Antibody Fv replacements against a bacterial Pleckstrin homology domain-containing protein

The starting design is an antibody Fv that sits across a helix, a strand and neighbouring loops of its target, a bacterial Pleckstrin homology domain-containing protein. Every structure here is predicted, and every outcome is inferred from those predictions rather than measured.

Target sequence: MIDFQNKSFLKMKQDSSFSKKVHELIAQGEEILDSYKSMRDGVVFTTMRIIVINVQGLTGKKVDYTSIPYKRINVYSIETAGTFDMDAELDIFISGIGKLRFEFRGRSDIREISRYISQAII

Starting design: VH: QVQLVQSGAEVKKPGSSVKVSCKASGGSDNNRGISWVRQAPGQGLEWMGGINPISGITNYAQKFQGRVTITADESTSTAYMELSSLRSEDTAVYYCARSLSPGINAFDIWGQGTMVTVSS VL: DIQMTQSPSTLSASVGDRVTITCRASRDISKWLAWYQQKPGKAPKLLIYLATRLQSGVPSRFSGSGSGTEFTLTISSLQPDDFATYYCQQNYDFTALTFGGGTKVEIK

Here is the predicted structure of the unmutated complex.
Amino acid sequence: MIDFQNKSFLKMKQDSSFSKKVHELIAQGEEILDSYKSMRDGVVFTTMRIIVINVQGLTGKKVDYTSIPYKRINVYSIETAGTFDMDAELDIFISGIGKLRFEFRGRSDIREISRYISQAII
Amino acid sequence: QVQLVQSGAEVKKPGSSVKVSCKASGGSDNNRGISWVRQAPGQGLEWMGGINPISGITNYAQKFQGRVTITADESTSTAYMELSSLRSEDTAVYYCARSLSPGINAFDIWGQGTMVTVSS
Amino acid sequence: DIQMTQSPSTLSASVGDRVTITCRASRDISKWLAWYQQKPGKAPKLLIYLATRLQSGVPSRFSGSGSGTEFTLTISSLQPDDFATYYCQQNYDFTALTFGGGTKVEIK
């Protein structure tokens, strides 16, 4: 179970492996927009939500899929290290629940990630 | 199977208005946007505007701003496009089209088209 | 507004040919591009969305590629049903969608 008080997902790189697994969980009319992975964890952006994949335990057999509808995000912030093609951070805040942090690396386009959220929120 | 059925062809005089309807049937999904696209004879496709079914926000192409009004009636699953101050250049086929998914404005379902002829 | 420029405007081809149509955006639109097919007197039909994704029910001979400013629609082996006009469309700017000028594919 994800701890929303101060959970961070570090060194996320664009990777399609979780897209396939999440495809079984999405609703009719929902599309996967982008997918990121760190060591064992992932984040998938869809047209409607963020799906956080948290692989747990020493064996990795327990996998949590946490859905965060864009409409339920109260605040999000983006921090970059100077240019858009460098490391960037996304913080999301959900009132009454907590905060999640994602660190993106490599050729991630944080402007695209911001667009996924803002298109759904306005 | 979802279908978009549009109102019939219209002949209008310059300066008048036209209102075209677009009814969704066959198990419609109300969380998908509707856009209006026109095509003058022998010409390409031109987006006029659309409505977000969740927020109710409309966006209009700058060319049509002030002349076009797009509305939706959720109770009848019908969208409307009204174009005012018609000119001969507005002679075209008018399509309604449904967005593939929230946040993806690519159109997977189209109405049959409504021919609007503006002549004096 | 984002201008979409298609080339060529007209293309003559024979059944079995590999056909390539290009579309250029006036600014970076990432992957937010769709391709449509239109036959005379008919509404457009969606082929490709998000630059590379094949719409359900579209034959696998159709494919899309590209990102940023340059995009390509490819028909690997042209069939009689594929003689039509093809349009690209950006949906990067959701407040001002724009189409390319079209590419008519004709029988050689």

Numbering runs sequentially along each chain. Light-chain Trp32 lies against target Leu33, Arg115 and Tyr116 and, like light-chain Ser30, hydrogen-bonds to target Glu112. Light-chain Tyr49 and Arg53 engage target Glu31. Heavy-chain Ser101 and Ile104, in CDR-H3, meet the surface around target Thr47. Each round modifies the template, the best design so far, and is judged against it.

Round 1, heavy-chain p.Gly103Leu / light-chain p.Ser30Arg, ranks level with the template, which is retained. In CDR-H3, the glycine only grazes target Gln119, whereas leucine rests against target Thr47, Tyr70, Tyr116 and Gln119. In CDR-L1, arginine trades the hydrogen bond to target Glu112 for a salt bridge to Asp109, near the like charge of Arg111. Contacts lost by heavy-chain Ser101 and Ile104 may offset these gains.

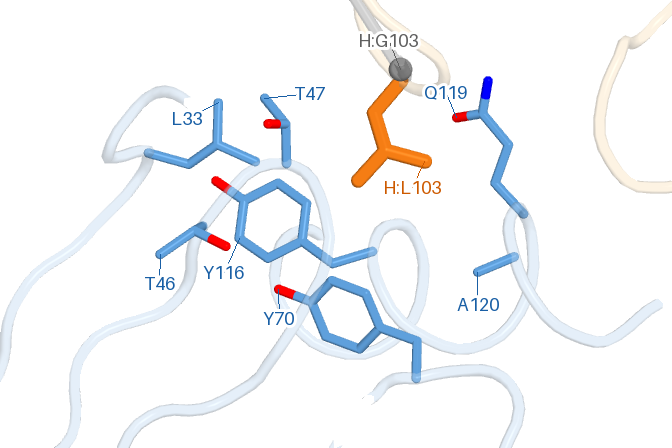
Heavy-chain p.Gly103Leu is shown with the old residue gray, the new one orange and target residues, including Thr47, Tyr70, Tyr116 and Gln119, blue. Here and below, any dashes link polar atoms that lie close in one sampled model; only those that persist from model to model count as bonds in the text.

In round 2, heavy-chain p.Leu100Phe / light-chain p.Ser30Glu ranks far lower, and no reliable pose emerges. The original CDR-H3 leucine merely brushes target Gly29. A glutamate replacing the serine bonded to target Glu112 could be repelled, though the effects of the replacements cannot be separated.

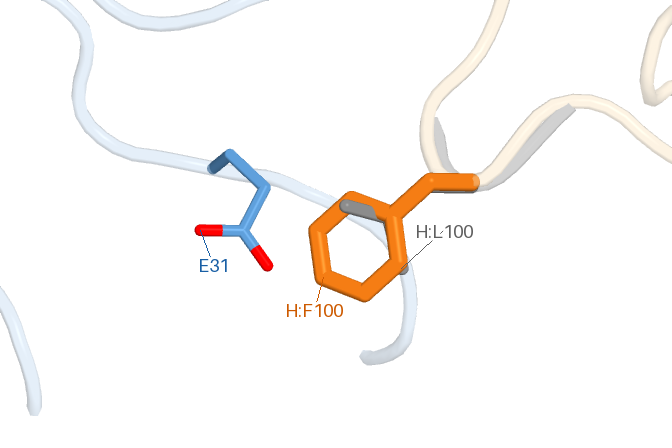
Heavy-chain p.Leu100Phe is laid onto the template's pose beside target Glu31.

With heavy-chain p.Pro102Phe / light-chain p.Tyr92Leu in round 3, the modelled interaction gets weaker. The CDR-H3 proline skims target Gly29, Thr47 and Met48, while phenylalanine reaches target Ala120. In CDR-L3, leucine keeps the tyrosine's packing and backbone hydrogen bond with target Arg115. These contacts do not explain the decline.

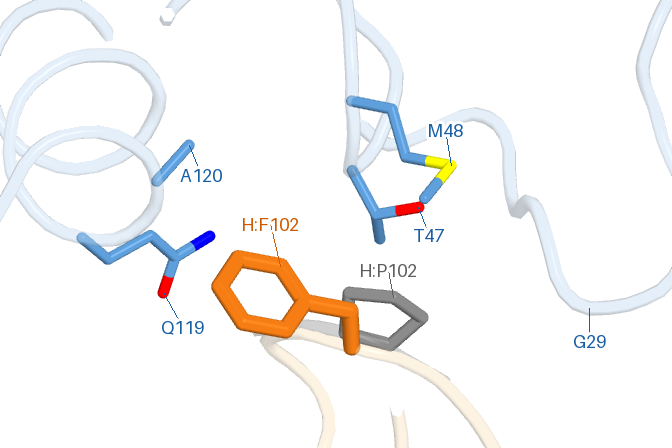
Heavy-chain p.Pro102Phe appears with target Gly29, Thr47, Met48 and Ala120.

Round 4 combines heavy-chain p.Ser55Tyr / light-chain p.Ser30Asn / light-chain p.Arg53Tyr / light-chain p.Tyr92Trp and ranks far worse. The Fv cannot be placed with confidence. The CDR-H2 serine has little contact to lose, but the CDR-L2 arginine forms a salt bridge with target Glu31 that tyrosine cannot reproduce. That loss is one possible cause, as is the extra bulk beside target Arg115.

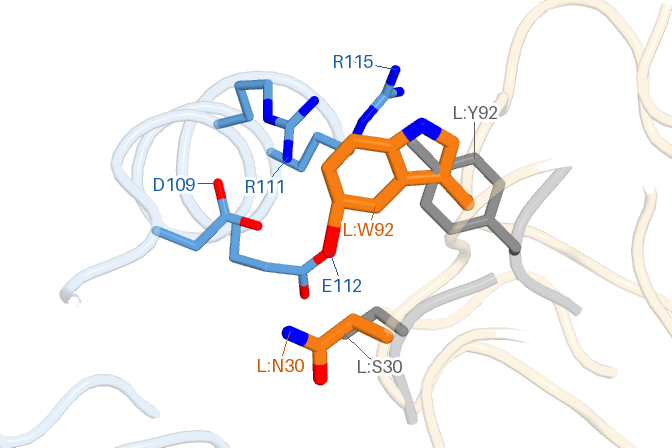
Light-chain p.Tyr92Trp / p.Ser30Asn is drawn with target Asp109, Arg111, Glu112 and Arg115.

Light-chain p.Trp32Phe / p.Asn91Asp, in round 5, makes the modelled interaction much weaker and leaves the pose uncertain. Phenylalanine lacks the ring NH that tryptophan can offer target Glu112, and has less surface for packing. The asparagine bonds to target Arg115 through its backbone, so that bond has no need of an acidic side chain. Either replacement could be responsible.

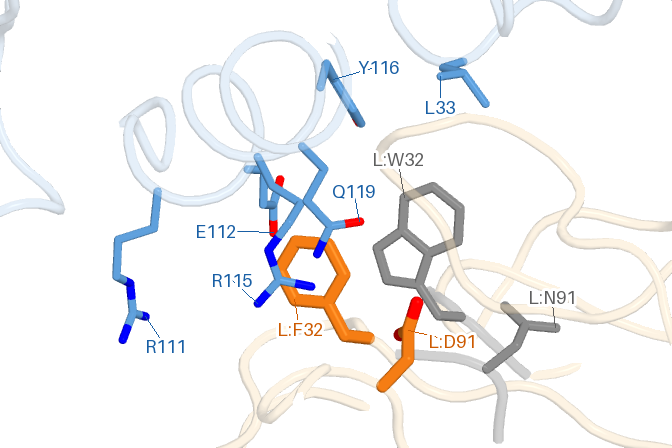
Light-chain p.Trp32Phe / p.Asn91Asp is shown among target Leu33, Glu112, Arg115 and Tyr116.

Round 6 tests light-chain p.Leu50Asn / p.Tyr92Phe, which ranks far lower, with no dependable pose. The CDR-L2 leucine lightly touches target Leu33, and the tyrosine lies against target Arg115. Polar asparagine may suit the leucine's surroundings poorly, but so slight a contact does not account for so large a drop.

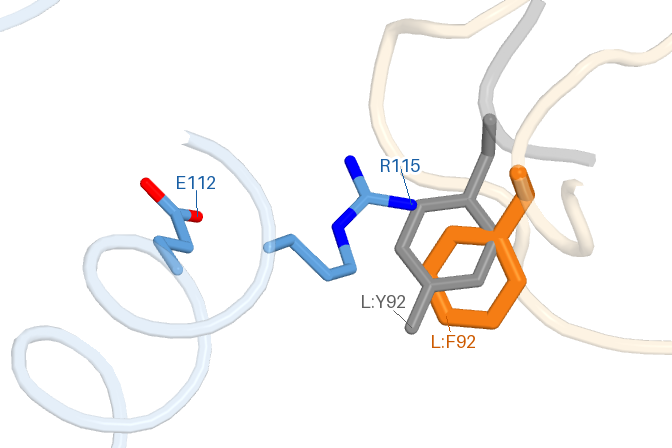
Light-chain p.Tyr92Phe appears beside target Glu112 and Arg115.

After heavy-chain p.Ser101Phe / light-chain p.Phe94Val in round 7, the ranking is essentially unchanged and the template stays. The new ring exchanges serine's hydrogen bonds to target Gly29 and Thr47 for packing against Glu31 and Thr47, while valine largely gives up target Gln119. CDR-H2 gains contacts with target Lys71 and Ile122, but heavy-chain Ile104 loses its packing, suggesting an even trade.

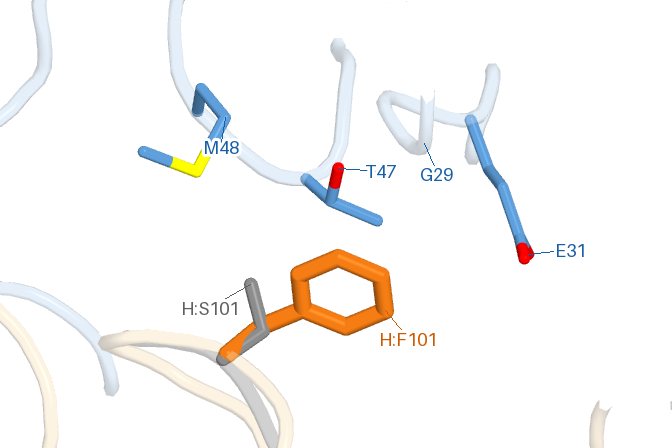
Heavy-chain p.Ser101Phe is shown near target Gly29, Glu31 and Thr47, with the old binder laid onto the new pose.

In round 8, heavy-chain p.Ser101Arg / light-chain p.Lys31Tyr / light-chain p.Trp32Arg / light-chain p.Arg53Asn ranks far worse and yields no trustworthy placement. It removes the lysine bonded to target Leu33 and Tyr116, the tryptophan on the helix and the arginine paired with target Glu31. Together, these losses probably strip away too much of the light-chain interface.

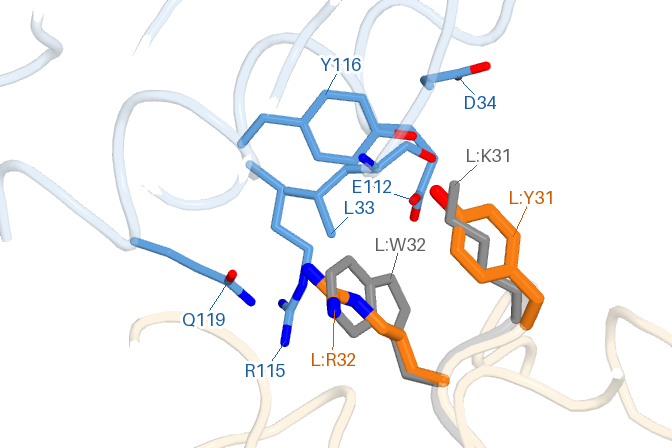
Light-chain p.Trp32Arg / p.Lys31Tyr is laid onto the template's pose by target Leu33, Glu112, Arg115 and Tyr116.

Round 9 combines heavy-chain p.Pro102Phe / light-chain p.Ser30Arg / light-chain p.Lys31Arg / light-chain p.Phe94Leu and ranks higher, becoming the template. Light-chain Arg31 keeps the lysine's hydrogen bonds and adds salt bridges to target Asp34 and Glu112. Light-chain Arg30 also pairs with target Glu112, despite nearby Arg111. The new phenylalanine meets target Ala120, and the leucine only grazes target Arg115 and Gln119. Arginine's broad charged group plausibly suits this acidic patch, although no replacement is isolated.

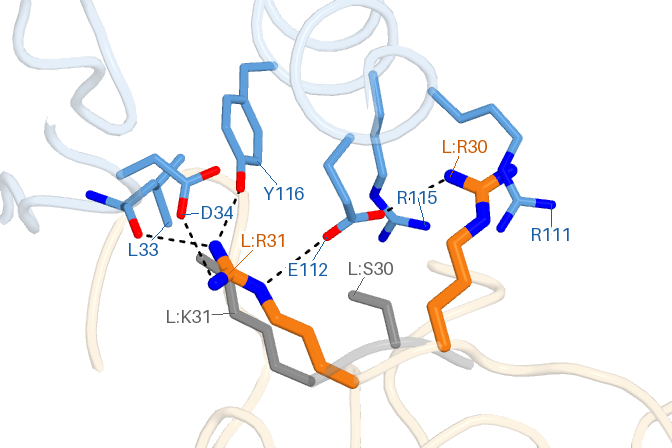
Light-chain p.Lys31Arg / p.Ser30Arg is drawn with target Asp34, Arg111, Glu112 and Tyr116.

With heavy-chain p.Ser101Pro / light-chain p.Leu50Arg / light-chain p.Arg53Lys / light-chain p.Tyr92His in round 10, the modelled interaction gets much weaker and the pose is unresolved. Lysine keeps the charge but may not match arginine's simultaneous bonds to target Glu31 and the backbone of Ile32 and Leu33. Proline could also distort CDR-H3, and the new arginine puts a charge where leucine bordered target Leu33.

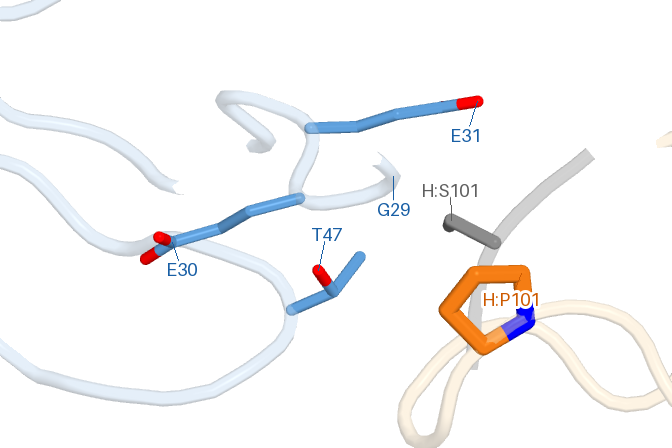
Heavy-chain p.Ser101Pro appears with target Gly29, Glu30, Glu31 and Thr47.

Heavy-chain p.Ser101Ala / light-chain p.Tyr92Phe ranks better in round 11 and is carried forward. Each replacement removes a hydroxyl. Alanine, like the template's serine, only skims target Gly29, Glu30, Glu31 and Thr47, and phenylalanine keeps the backbone hydrogen bond to target Arg115. The contacts leave the gain unexplained. Tolerance of this phenylalanine does suggest that light-chain p.Leu50Asn was the liability in round 6, albeit on a different template.

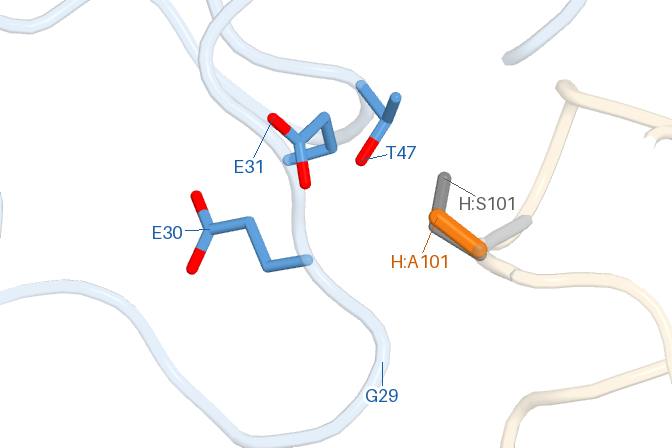
Heavy-chain p.Ser101Ala is shown beside target Gly29, Glu30, Glu31 and Thr47.

Round 12 restores starting residues through heavy-chain p.Phe102Pro / light-chain p.Leu94Phe and ranks far lower. In the template, heavy-chain Phe102 touches target Ala120 and shares a backbone hydrogen bond with target Gly29. Proline, which has no backbone NH, rests on target Met48 instead. The restored phenylalanine regains target Gln119 and CDR-H2 bonds to target Ile122, but heavy-chain Ile104 loses its packing on target Glu31 and light-chain Arg53 its salt bridge. The Fv appears to sit less favorably as a whole.

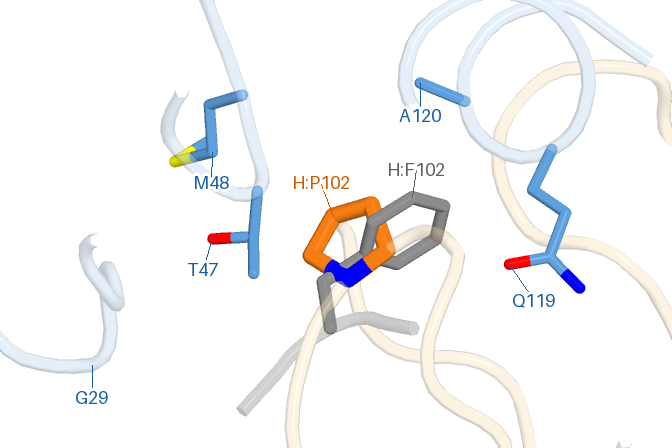
Heavy-chain p.Phe102Pro is drawn with target Gly29, Met48 and Ala120.

In round 13, heavy-chain p.Asp29Glu / light-chain p.Arg53Leu ranks far worse, without a credible pose. The CDR-H1 aspartate scarcely reaches target Gln28 and Gly29, and glutamate preserves its charge. The likelier cause is leucine, whose side chain can form neither the arginine's salt bridge nor its hydrogen bonds.

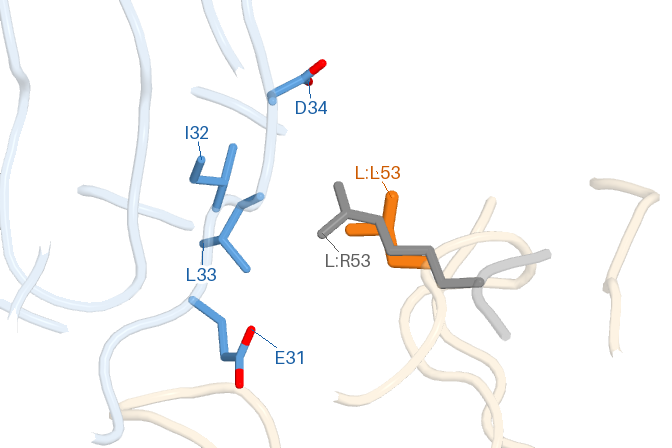
Light-chain p.Arg53Leu appears with target Glu31, Ile32, Leu33 and Asp34.

Round 14 introduces heavy-chain p.Asp29Asn / p.Gly103Leu, and the modelled interaction gets stronger, giving a new template. Asparagine makes no lasting target contact. Leucine packs against target Thr47, Tyr116 and Gln119, where glycine offered almost nothing. Heavy-chain Asn31 also gains packing on target Gly29, and light-chain Leu94 on target Gln119. Filling this space probably helps, but the same leucine brought no net gain in round 1, so the surrounding sequence or the removed charge may matter too.

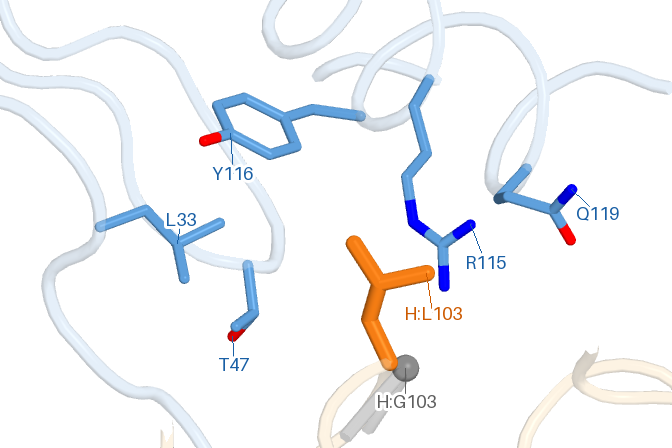
Heavy-chain p.Gly103Leu is shown among target Leu33, Thr47, Tyr116 and Gln119.

Heavy-chain p.Leu103Pro / light-chain p.Arg31Lys / light-chain p.Phe92Tyr / light-chain p.Leu94Phe, in round 15, ranks far lower. Proline touches target Leu33 and Gln119 but gives up Thr47 and Tyr116. Lysine keeps the hydrogen bonds yet loses the salt bridges to target Asp34 and Glu112, and CDR-H1 loses packing on target Gly29 and Met48. The CDR-L3 contacts persist. The losses apparently outweigh gains such as a salt bridge from light-chain Arg30 to target Asp109.

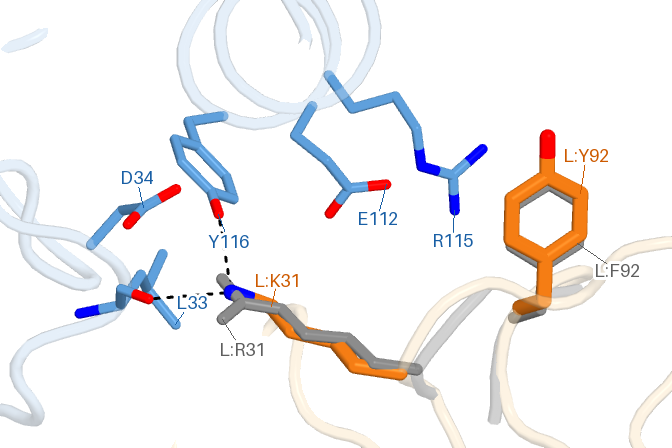
Light-chain p.Arg31Lys / p.Phe92Tyr is drawn with target Asp34, Glu112, Arg115 and Tyr116.

The best design overall comes from round 14. It ranks far higher than the start and has a confidently predicted interface. It carries heavy-chain p.Asp29Asn / p.Ser101Ala / p.Pro102Phe / p.Gly103Leu and light-chain p.Ser30Arg / p.Lys31Arg / p.Tyr92Phe / p.Phe94Leu.

Final design: VH: QVQLVQSGAEVKKPGSSVKVSCKASGGSNNNRGISWVRQAPGQGLEWMGGINPISGITNYAQKFQGRVTITADESTSTAYMELSSLRSEDTAVYYCARSLAFLINAFDIWGQGTMVTVSS VL: DIQMTQSPSTLSASVGDRVTITCRASRDIRRWLAWYQQKPGKAPKLLIYLATRLQSGVPSRFSGSGSGTEFTLTISSLQPDDFATYYCQQNFDLTALTFGGGTKVEIK

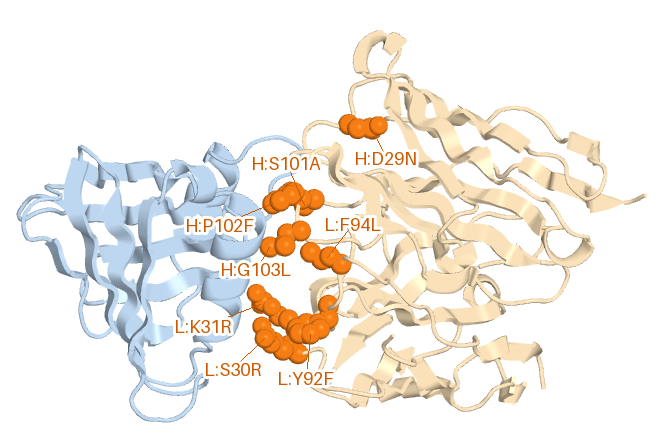
The final complex is shown with the target pale blue, the binder pale orange and side chains that differ from the start as orange spheres.

Because replacements always come in groups, the preferences at single positions are inferences. In the light chain, the predictions favor arginines facing the target's acidic residues: position 31 for target Asp34 and Glu112, position 53 for target Glu31 and the adjoining backbone and, less clearly, position 30 for target Glu112. They also favor keeping light-chain Trp32 against the helix and light-chain Tyr49 at target Glu31, while the backbone of light-chain positions 91 and 92 holds target Arg115.

In the heavy chain, the predictions favor a nonpolar CDR-H3, with a small Ala101, Phe102 beside target Gly29 and Met48, and aliphatic residues at 103 and 104 covering target Leu33, Thr47, Tyr116 and Gln119. They disfavor combinations that replace light-chain Trp32, Leu50 or Arg53, put glutamate at light-chain position 30, return light-chain position 31 to lysine, or introduce proline at heavy-chain positions 101 to 103.